Scientist: The target is a nucleotidyltransferase from Microbacteriaceae.
Target sequence: MSISYTAEAVTLWVDDDVPSRMVWNGRRWRVSDMPTPLEDLAWSRVTHPPMIRGWRFQATNELGVSFVFDVIWSVSDREWSLVRVYD
Starting nanobody: EVQLQASGGGLVQAGGSLRLSCAASGSIFKILAMAWYRQSPGKERELVAKSVDGSTYYADSVKGRFTISNDAAKNTVDLQMNSLKPEDTAVYYCNAIPIVRGGGLLYLDNVWGQGTQVTVSS

The two are predicted to dock like this:
């Protein structure tokens, strides 16, 4: 079941240019899959999607709850923003 | 660079109506969300209504009286305000969360318009 879109600032740790941990909703989330660079697949139907400075990854909190997250770099705020959550 | 232009404010009697409009312009790939906020003197800015992916949210104080609507083709969002009360008096600000083009990549932006005054007299 998908969760509604939001544009909420998150703290994202990046190890070797790949997300590894995130703080969101008052909890610590460990990245638990192989993050993939965002493409415009969720946003458009083009054959050569433009590159988004963003990531899609699964992460798991200390309670064992896992969601998939889409984060995009905010140019105006110079920070990562959570734009979509999938449960 | 994305810019927002808000309009439609003014003075109106209690029980009256106003329609605010906000238009986004610039190097926009897509707009993920548009919203209206308001701020009264001495108070913090509060969310009034937002539109995200065709879903809408309203503050409890305006439910049933205000309607947000957007036109993705024109990159506009309107706020129809009916049954206005003196406590609706505030500066109203539009906000947008666009995906913007820059340097061959796409980025998120968070953009605010200039406020428009709404004054509701008793």
């Amino acid at each position: 079941m998908s969760i509604s879109y939001t544009a909420e600032a998150v703290t994202l740790w990046v190890d070797d240019d790949v997300p590894s941990r995130m703080v969101w909703n008052g909890r610590r989330w460990r990245v638990s899959d192989m993050p993939t660079p965002l493409e415009d697949l969720a946003w458009s139907r083009v054959t050569h999607p433009p590159m988004i400075r963003g990531w899609r990854f699964q992460a798991t909190n200390e309670l064992g709850v896992s969601f998939v997250f889409d984060v995009i770099w905010s140019v105006s705020d110079r920070e990562w923003s959570l734009v979509r959550v999938y449960d | 660079e994305v810019q927002l232009q808000a309009s439609g404010g003014g003075l109106v009697q209690a029980g009256g109506s106003l329609r605010l409009s906000c238009a986004a312009s610039g190097s926009i790939f897509k707009i993920l969300a548009m919203a209206w906020y308001r701020q009264s003197p001495g108070k913090e800015r509060e969310l009034v209504a937002k539109s995200v992916d065709g879903s809408t949210y309203y503050a409890d104080s305006v439910k049933g009286r205000f309607t947000i609507s957007n036109d993705a083709a024109k990159n506009t969002v309107d706020l129809q305000m009916n049954s206005l009360k003196p406590e609706d008096t505030a500066v109203y600000y539009c906000n947008a969360i666009p995906i913007v083009r820059g340097g061959g990549l796409l980025y998120l932006d968070n953009v605010w318009g200039q406020g428009t005054q709404v004054t509701v007299s008793s």
Structures and outcomes alike are computed, not measured: a model predicts each interface and judges from it how binding should change.

Scientist: Numbering each chain sequentially, trial 1 makes two replacements in the nanobody: D53G in CDR2 and I97Y in CDR3. How does the pair fare?

Colleague: D53G with I97Y comes out behind in the prediction, so the starting design stays as the template. There, the binder's Asp53 forms a salt bridge with the target's Arg84, and Ile97 packs against the target's Ala7. With both replaced, the model no longer settles on a reliable placement. Glycine has no side chain to offer Arg84, which may be part of the reason, but the trial can't separate that from the effect of the larger Tyr97.

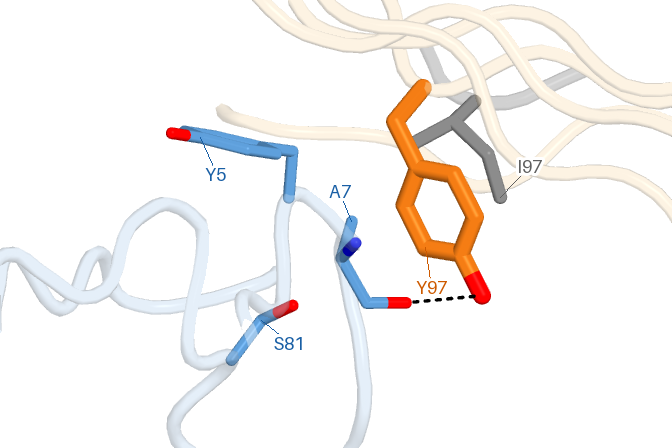
The I97Y replacement near the target's Tyr5, Ala7 and Ser81, with the old side chain in gray, the new one in orange and the target's residues in blue. Only one of the repeated predictions is pictured each time, with dashes for its possible hydrogen bonds; the discussion ignores those that don't recur across predictions.

Scientist: Trial 2 brings in two tryptophans, L32W in CDR1 and L106W in CDR3. What does the prediction say?

Colleague: L32W and L106W together are predicted to be harmful, and the template is unchanged. Leu32 packs on the target's Tyr5. Leu106 packs on the target's Pro50 and Ile52, while its backbone hydrogen-bonds with the backbones of Met51 and Arg53. The double variant has no dependable pose, so none of this can be counted on. Tryptophan is much bulkier than leucine, and perhaps one or both sites lack the room; which one matters is open.

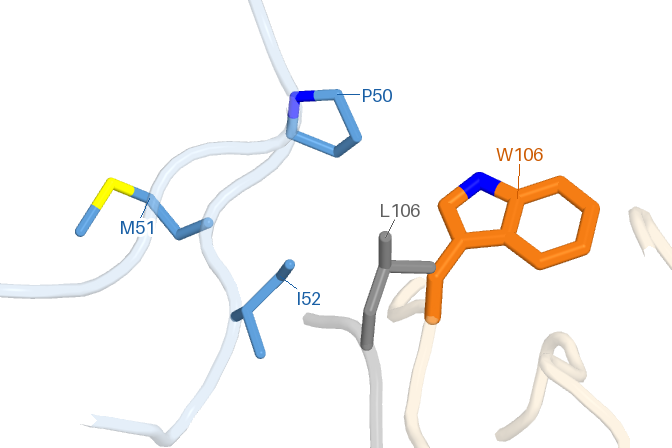
L106W laid onto the earlier design's pose, with the target's Pro50, Met51 and Ile52.

Scientist: Trial 3 stays in CDR3 and changes neighbors, L106H and Y107A. Where does that land?

Colleague: L106H plus Y107A comes out behind, and the template stands. Tyr107 lies over the target's Arg53, Trp73 and Val75, next to Leu106 on its Pro50 and Ile52 patch. The model finds no trustworthy placement for the variant. A likely reason is lost packing, since histidine is more polar than leucine and alanine is far smaller than tyrosine. The two replacements were not tried apart, so the blame can't be divided.

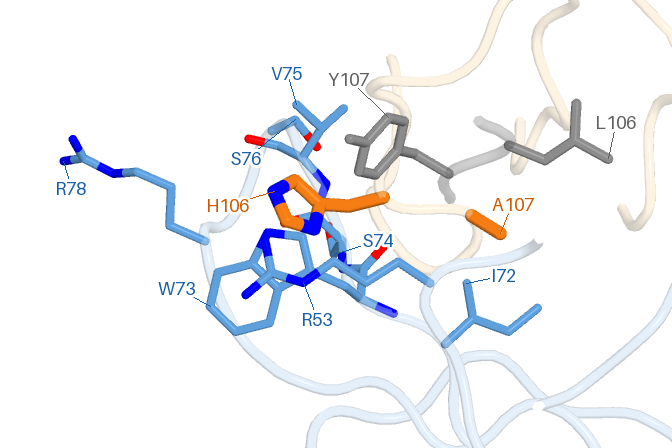
L106H and Y107A laid onto the earlier design's pose, with the target's Arg53, Ile72, Trp73, Ser74, Val75, Ser76 and Arg78.

Scientist: In trial 4 the replacements are L108I and N110L, further along CDR3. And the outcome?

Colleague: The prediction puts L108I with N110L behind the template, which is kept. Leu108 packs on the target's Ile72, Ser74 and Val83 and pairs backbone to backbone with Trp73 and Val75. Asn110 uses its own backbone to hydrogen-bond with Ser76. The variant's pose is not reliable. Leucine still has a backbone, so a missing side-chain contact doesn't account for the result at 110, and the contacts leave the cause unclear.

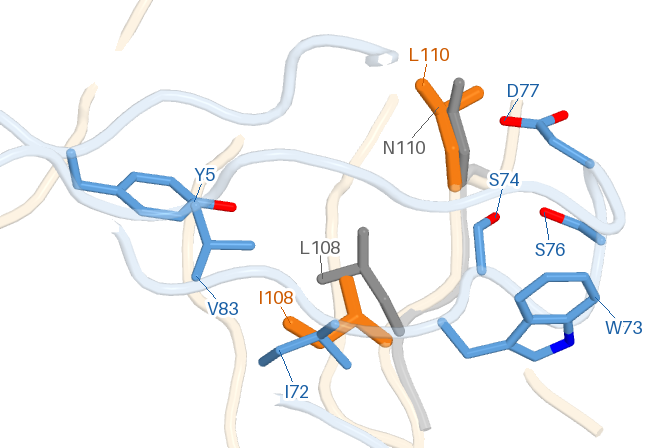
L108I and N110L laid onto the earlier design's pose, with the target's Tyr5, Ile72, Trp73, Ser74, Ser76, Asp77 and Val83.

Scientist: Trial 5 combines A33L in CDR1 with Y107E in CDR3. What comes of it?

Colleague: A33L and Y107E together come out ahead in the prediction, so both enter the template. Glu107 still packs on the target's Arg53, Trp73 and Val75, as Tyr107 did, and adds a salt bridge with Arg53. That pairing of opposite charges probably contributes. Position 33 only grazes Tyr5 as alanine and has no steady contact as leucine, though its share of the gain isn't isolated. Elsewhere, Asp53 gives up its salt bridge with Arg84 and rests on Tyr5 instead, while Leu105 now reaches Arg53.

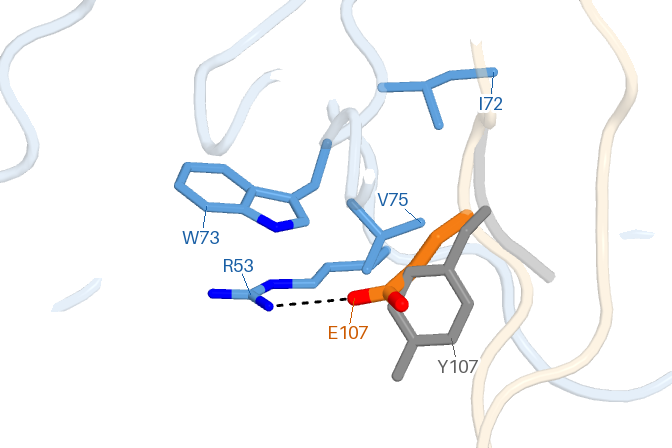
The Y107E replacement with the target's Arg53, Ile72, Trp73 and Val75.

Scientist: Trial 6 moves to neighbors in CDR1, F29Y and K30R. How do they do?

Colleague: F29Y with K30R is predicted to be helpful, and the template takes on both. In the current template Phe29 has no lasting contact, whereas Tyr29 packs on the target's Pro50. Lys30 has only a slight touch on Trp43. Arg30 sits close to the target's Arg84, and two positive charges should repel, so that contact doesn't explain the gain. The new packing by Tyr29 is the more plausible source, though the pair was not split.

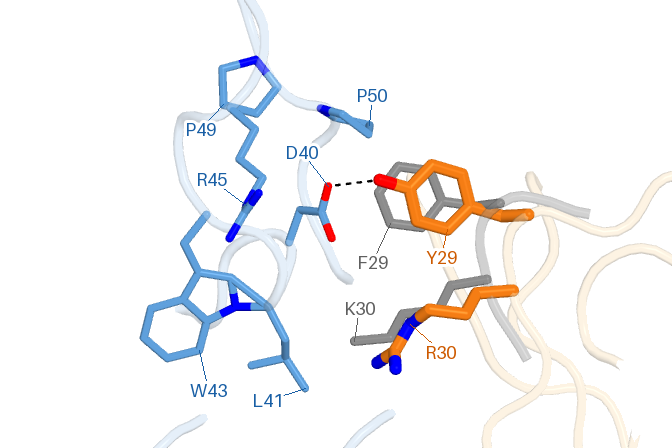
F29Y and K30R with the target's Asp40, Leu41, Trp43, Arg45, Pro49 and Pro50.

Scientist: Trial 7 makes L108I a single replacement. What is the verdict?

Colleague: L108I falls far behind in the prediction, and the template keeps Leu108. Yet the contacts look much alike. Both side chains pack on the target's Ile72 and Ser74, both keep the backbone pairing with Trp73 and Val75, and Ile108 even adds Ser81. So the listed contacts don't explain the drop. Isoleucine has the same number of atoms but branches closer to the backbone, and that change of shape may suit the site less well.

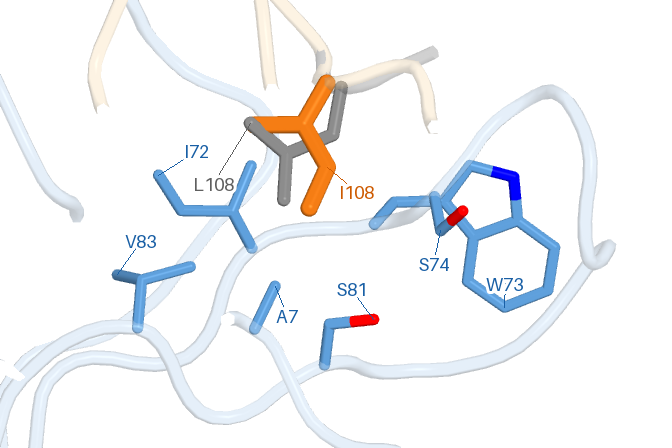
The L108I replacement with the target's Ala7, Ile72, Trp73, Ser74, Ser81 and Val83.

Scientist: Trial 8 is also single: G104Y, in CDR3. How does it compare?

Colleague: G104Y is predicted to be strongly harmful, so Gly104 remains in the template. Glycine makes only slight contact with the target's Met51, which leaves little direct contact to lose. With tyrosine there, the model can't place the binder with confidence. The simplest inference is size: a large aromatic side chain replaces a single hydrogen, and the loop may not accommodate it.

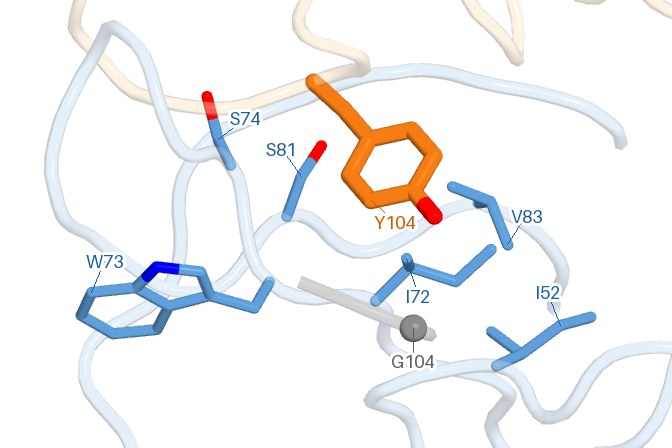
G104Y laid onto the earlier design's pose, with the target's Ile52, Ile72, Trp73, Ser74, Ser81 and Val83.

Scientist: Trial 9 returns to CDR1 with L32Y alone. What changes?

Colleague: L32Y comes out ahead, and Tyr32 joins the template. Leu32 packs on the target's Val83. Tyr32 keeps that packing, and its side chain also hydrogen-bonds to the backbones of Thr6 and Val83. Leucine has no polar group to do this, so the hydroxyl is the likely advantage. Arg30 also now forms a salt bridge with the target's Asp40, a better partner for it than Arg84.

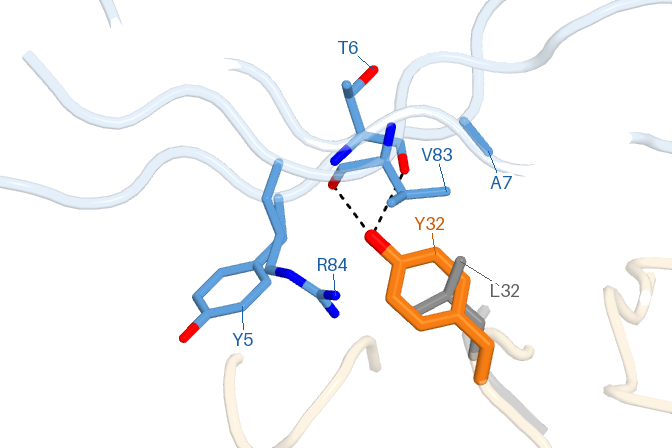
The L32Y replacement with the target's Tyr5, Thr6, Ala7, Val83 and Arg84.

Scientist: Trial 10 pairs I31A in CDR1 with I97Y in CDR3. Result?

Colleague: I31A and I97Y together drop far behind the template, which doesn't change. Ile31 has no steady contact with the target, and Ile97 only grazes Ala7, so there is little at the interface to explain so large a loss. The variant's pose is unreliable too. Ile31 might support the loop from within the binder, but that is a guess, and the trial doesn't say which replacement does the damage.

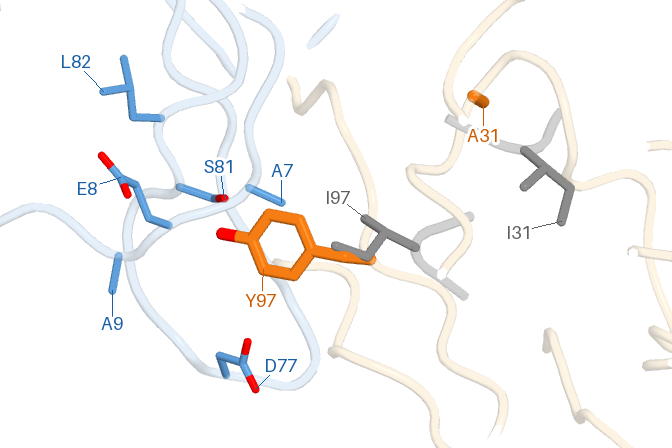
I31A and I97Y laid onto the earlier design's pose, with the target's Ala7, Glu8, Ala9, Asp77, Ser81 and Leu82.

Scientist: Trial 11 tests D53G, in CDR2, by itself. How does it rank?

Colleague: D53G alone is predicted to be harmful by a wide margin, and Asp53 stays. In this template Asp53 packs on the target's Tyr5 and no longer has its salt bridge with Arg84. With Gly53 the model reaches no dependable placement. Losing the side chain that covers Tyr5 may matter, though one modest contact seems a thin explanation for a fall this large.

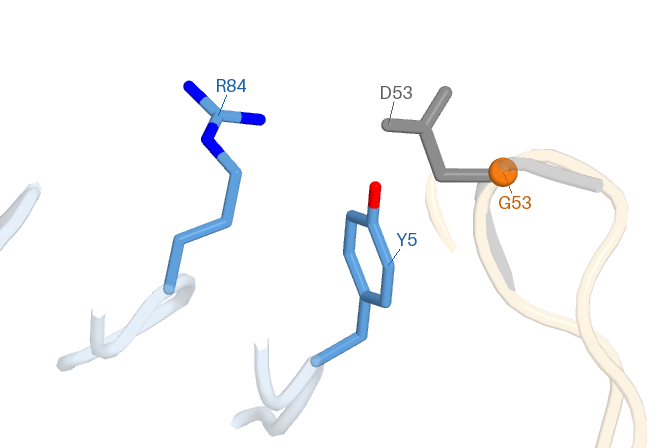
D53G laid onto the earlier design's pose, with the target's Tyr5 and Arg84.

Scientist: Trial 12 has D53G again, this time alongside I31A. What does the model make of them?

Colleague: I31A with D53G lands far behind, and the template holds. Again the pose can't be trusted. Asp53 loses its side chain over the target's Tyr5, while Ile31 has no steady target contact to lose. Since D53G fares just as badly alone, this pair reveals nothing separate about I31A.

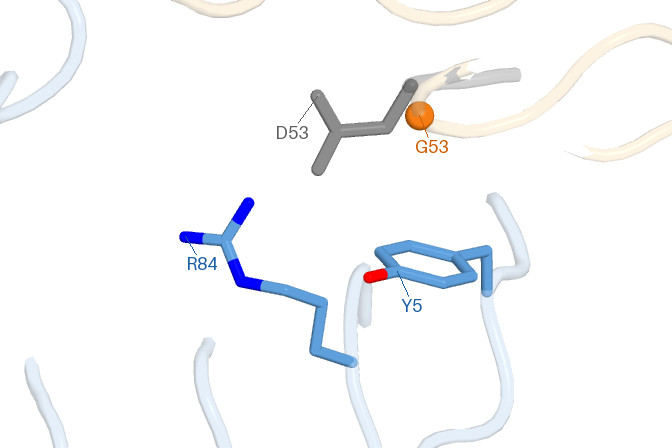
D53G, from the pair with I31A, laid onto the earlier design's pose, with the target's Tyr5 and Arg84.

Scientist: Trial 13 joins D53G to P98V, in CDR3. Where does this pair come out?

Colleague: D53G with P98V is predicted to be harmless, about level with the template, which is kept. Gly53 still grazes the target's Tyr5, where Asp53 packs on it. Position 98 has no steady target contact as proline or as valine. P98V seems to offset the harm seen with D53G alone, but the contacts don't show how. It also means that Asp53 can't be called indispensable.

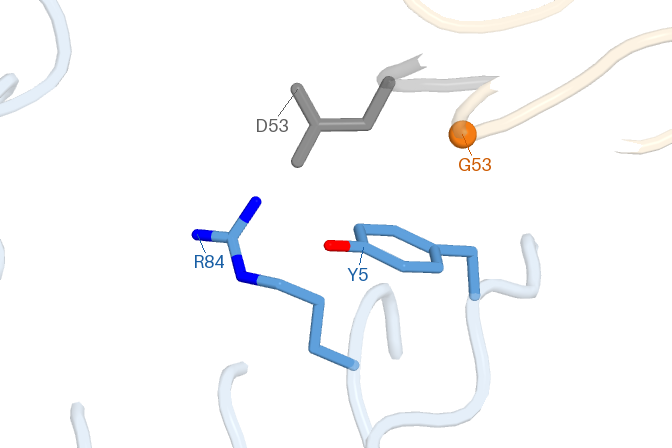
D53G, from the pair with P98V, with the target's Tyr5 and Arg84.

Scientist: Trial 14 keeps P98V and sets it beside I97Y. How does that go?

Colleague: I97Y and P98V come out roughly even with the template, so neither is carried forward. Tyr97 packs on the target's Ala7, which Ile97 only grazes, and Asn110 picks up packing on Asp77. Against that, Glu107 loses its packing on Trp73. These gains and losses may simply balance. Tyr97 is tolerated here, unlike in its two earlier pairs.

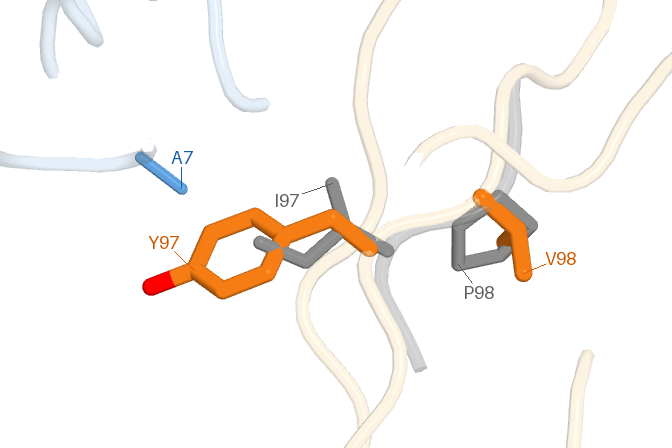
I97Y and P98V with the target's Ala7.

Scientist: Trial 15 combines Y29F in CDR1 with E107G in CDR3. What is the prediction?

Colleague: Y29F plus E107G falls far behind, and the template is untouched. Tyr29 hydrogen-bonds to the target's Asp40 and packs on Asp40 and Pro50. Glu107 packs on Arg53 and Trp73 and holds its salt bridge with Arg53. Phenylalanine lacks the hydroxyl and glycine lacks the charge, so both polar links would go, a reasonable cause for the lost confidence in the pose. Their shares stay unknown.

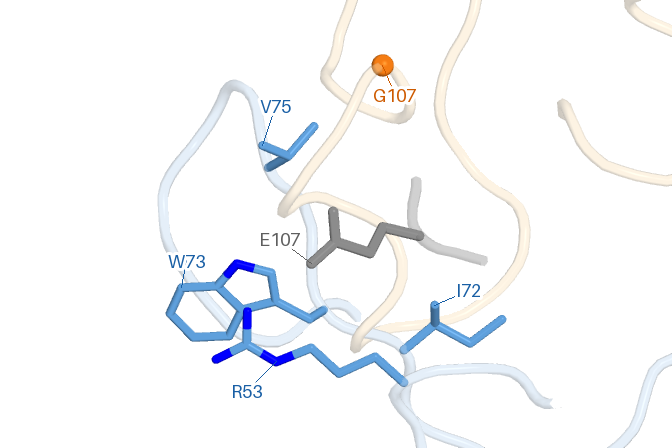
E107G laid onto the earlier design's pose, with the target's Arg53, Ile72, Trp73 and Val75.

Scientist: Trial 16 has E107G once more, now with Y32L. And this one?

Colleague: Y32L with E107G is far behind in the prediction, and the template stays as it is. Leu32 can't make the side-chain hydrogen bonds that Tyr32 forms with the backbones of the target's Thr6 and Val83, and Gly107 can't form the salt bridge with Arg53. Losing both probably weakens the modelled interface, whose pose is again unreliable. E107G appears only in pairs, so its own effect isn't isolated.

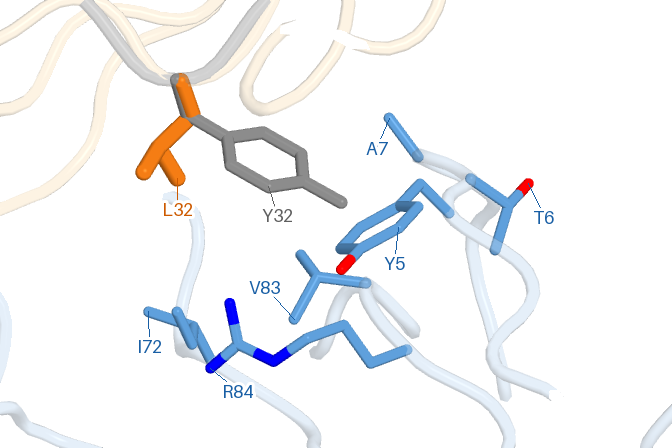
Y32L laid onto the earlier design's pose, with the target's Tyr5, Thr6, Ala7, Ile72, Val83 and Arg84.

Scientist: Which design is best overall, then?

Colleague: The template from trial 9, carrying F29Y, K30R, L32Y, A33L and Y107E. It is predicted to be far better than the start, with a confident modelled interface, though whether it really binds is unknown.
Best design: EVQLQASGGGLVQAGGSLRLSCAASGSIYRIYLMAWYRQSPGKERELVAKSVDGSTYYADSVKGRFTISNDAAKNTVDLQMNSLKPEDTAVYYCNAIPIVRGGGLLELDNVWGQGTQVTVSS

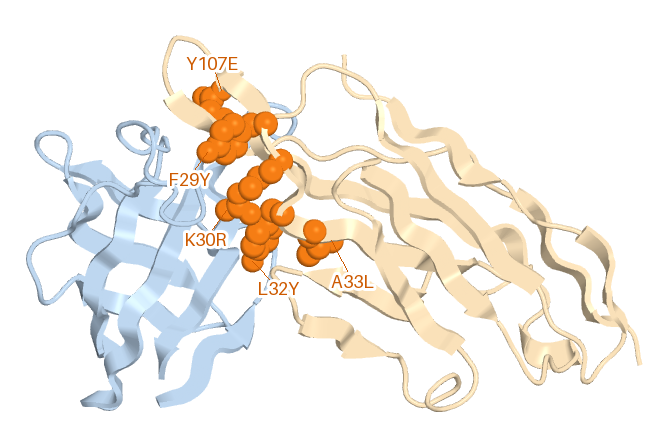
The whole final complex, with the target in pale blue, the binder in pale orange and the side chains that differ from the start as orange spheres.

Scientist: So what does this target want from a binder?

Colleague: The predictions favor a CDR3 that runs along the target's 51–53 and 73–76 stretches, held by backbone hydrogen bonds from Leu106, Leu108 and Asn110. Position 108 wants leucine; even isoleucine costs a lot there. Leucine also suits 106, beside Pro50 and Ile52, though its replacements were only tried in pairs. Position 107 favors an acid that can meet Arg53, and the variants that strip its side chain all do badly, again in pairs. Asp109, never varied, packs on Val75 and hydrogen-bonds to Ser76.

In CDR1, tyrosine at 32 has the clearest support, because L32Y gains on its own. Tyr29 and Arg30 both engage Asp40, a good match for a hydroxyl and a positive charge, but they arrived together.

What to avoid is bulk at Gly104. Asp53 is best left alone unless position 98 changes too, and Tyr97 is tolerated only in the pair with P98V. Why Val98 makes that difference remains unexplained.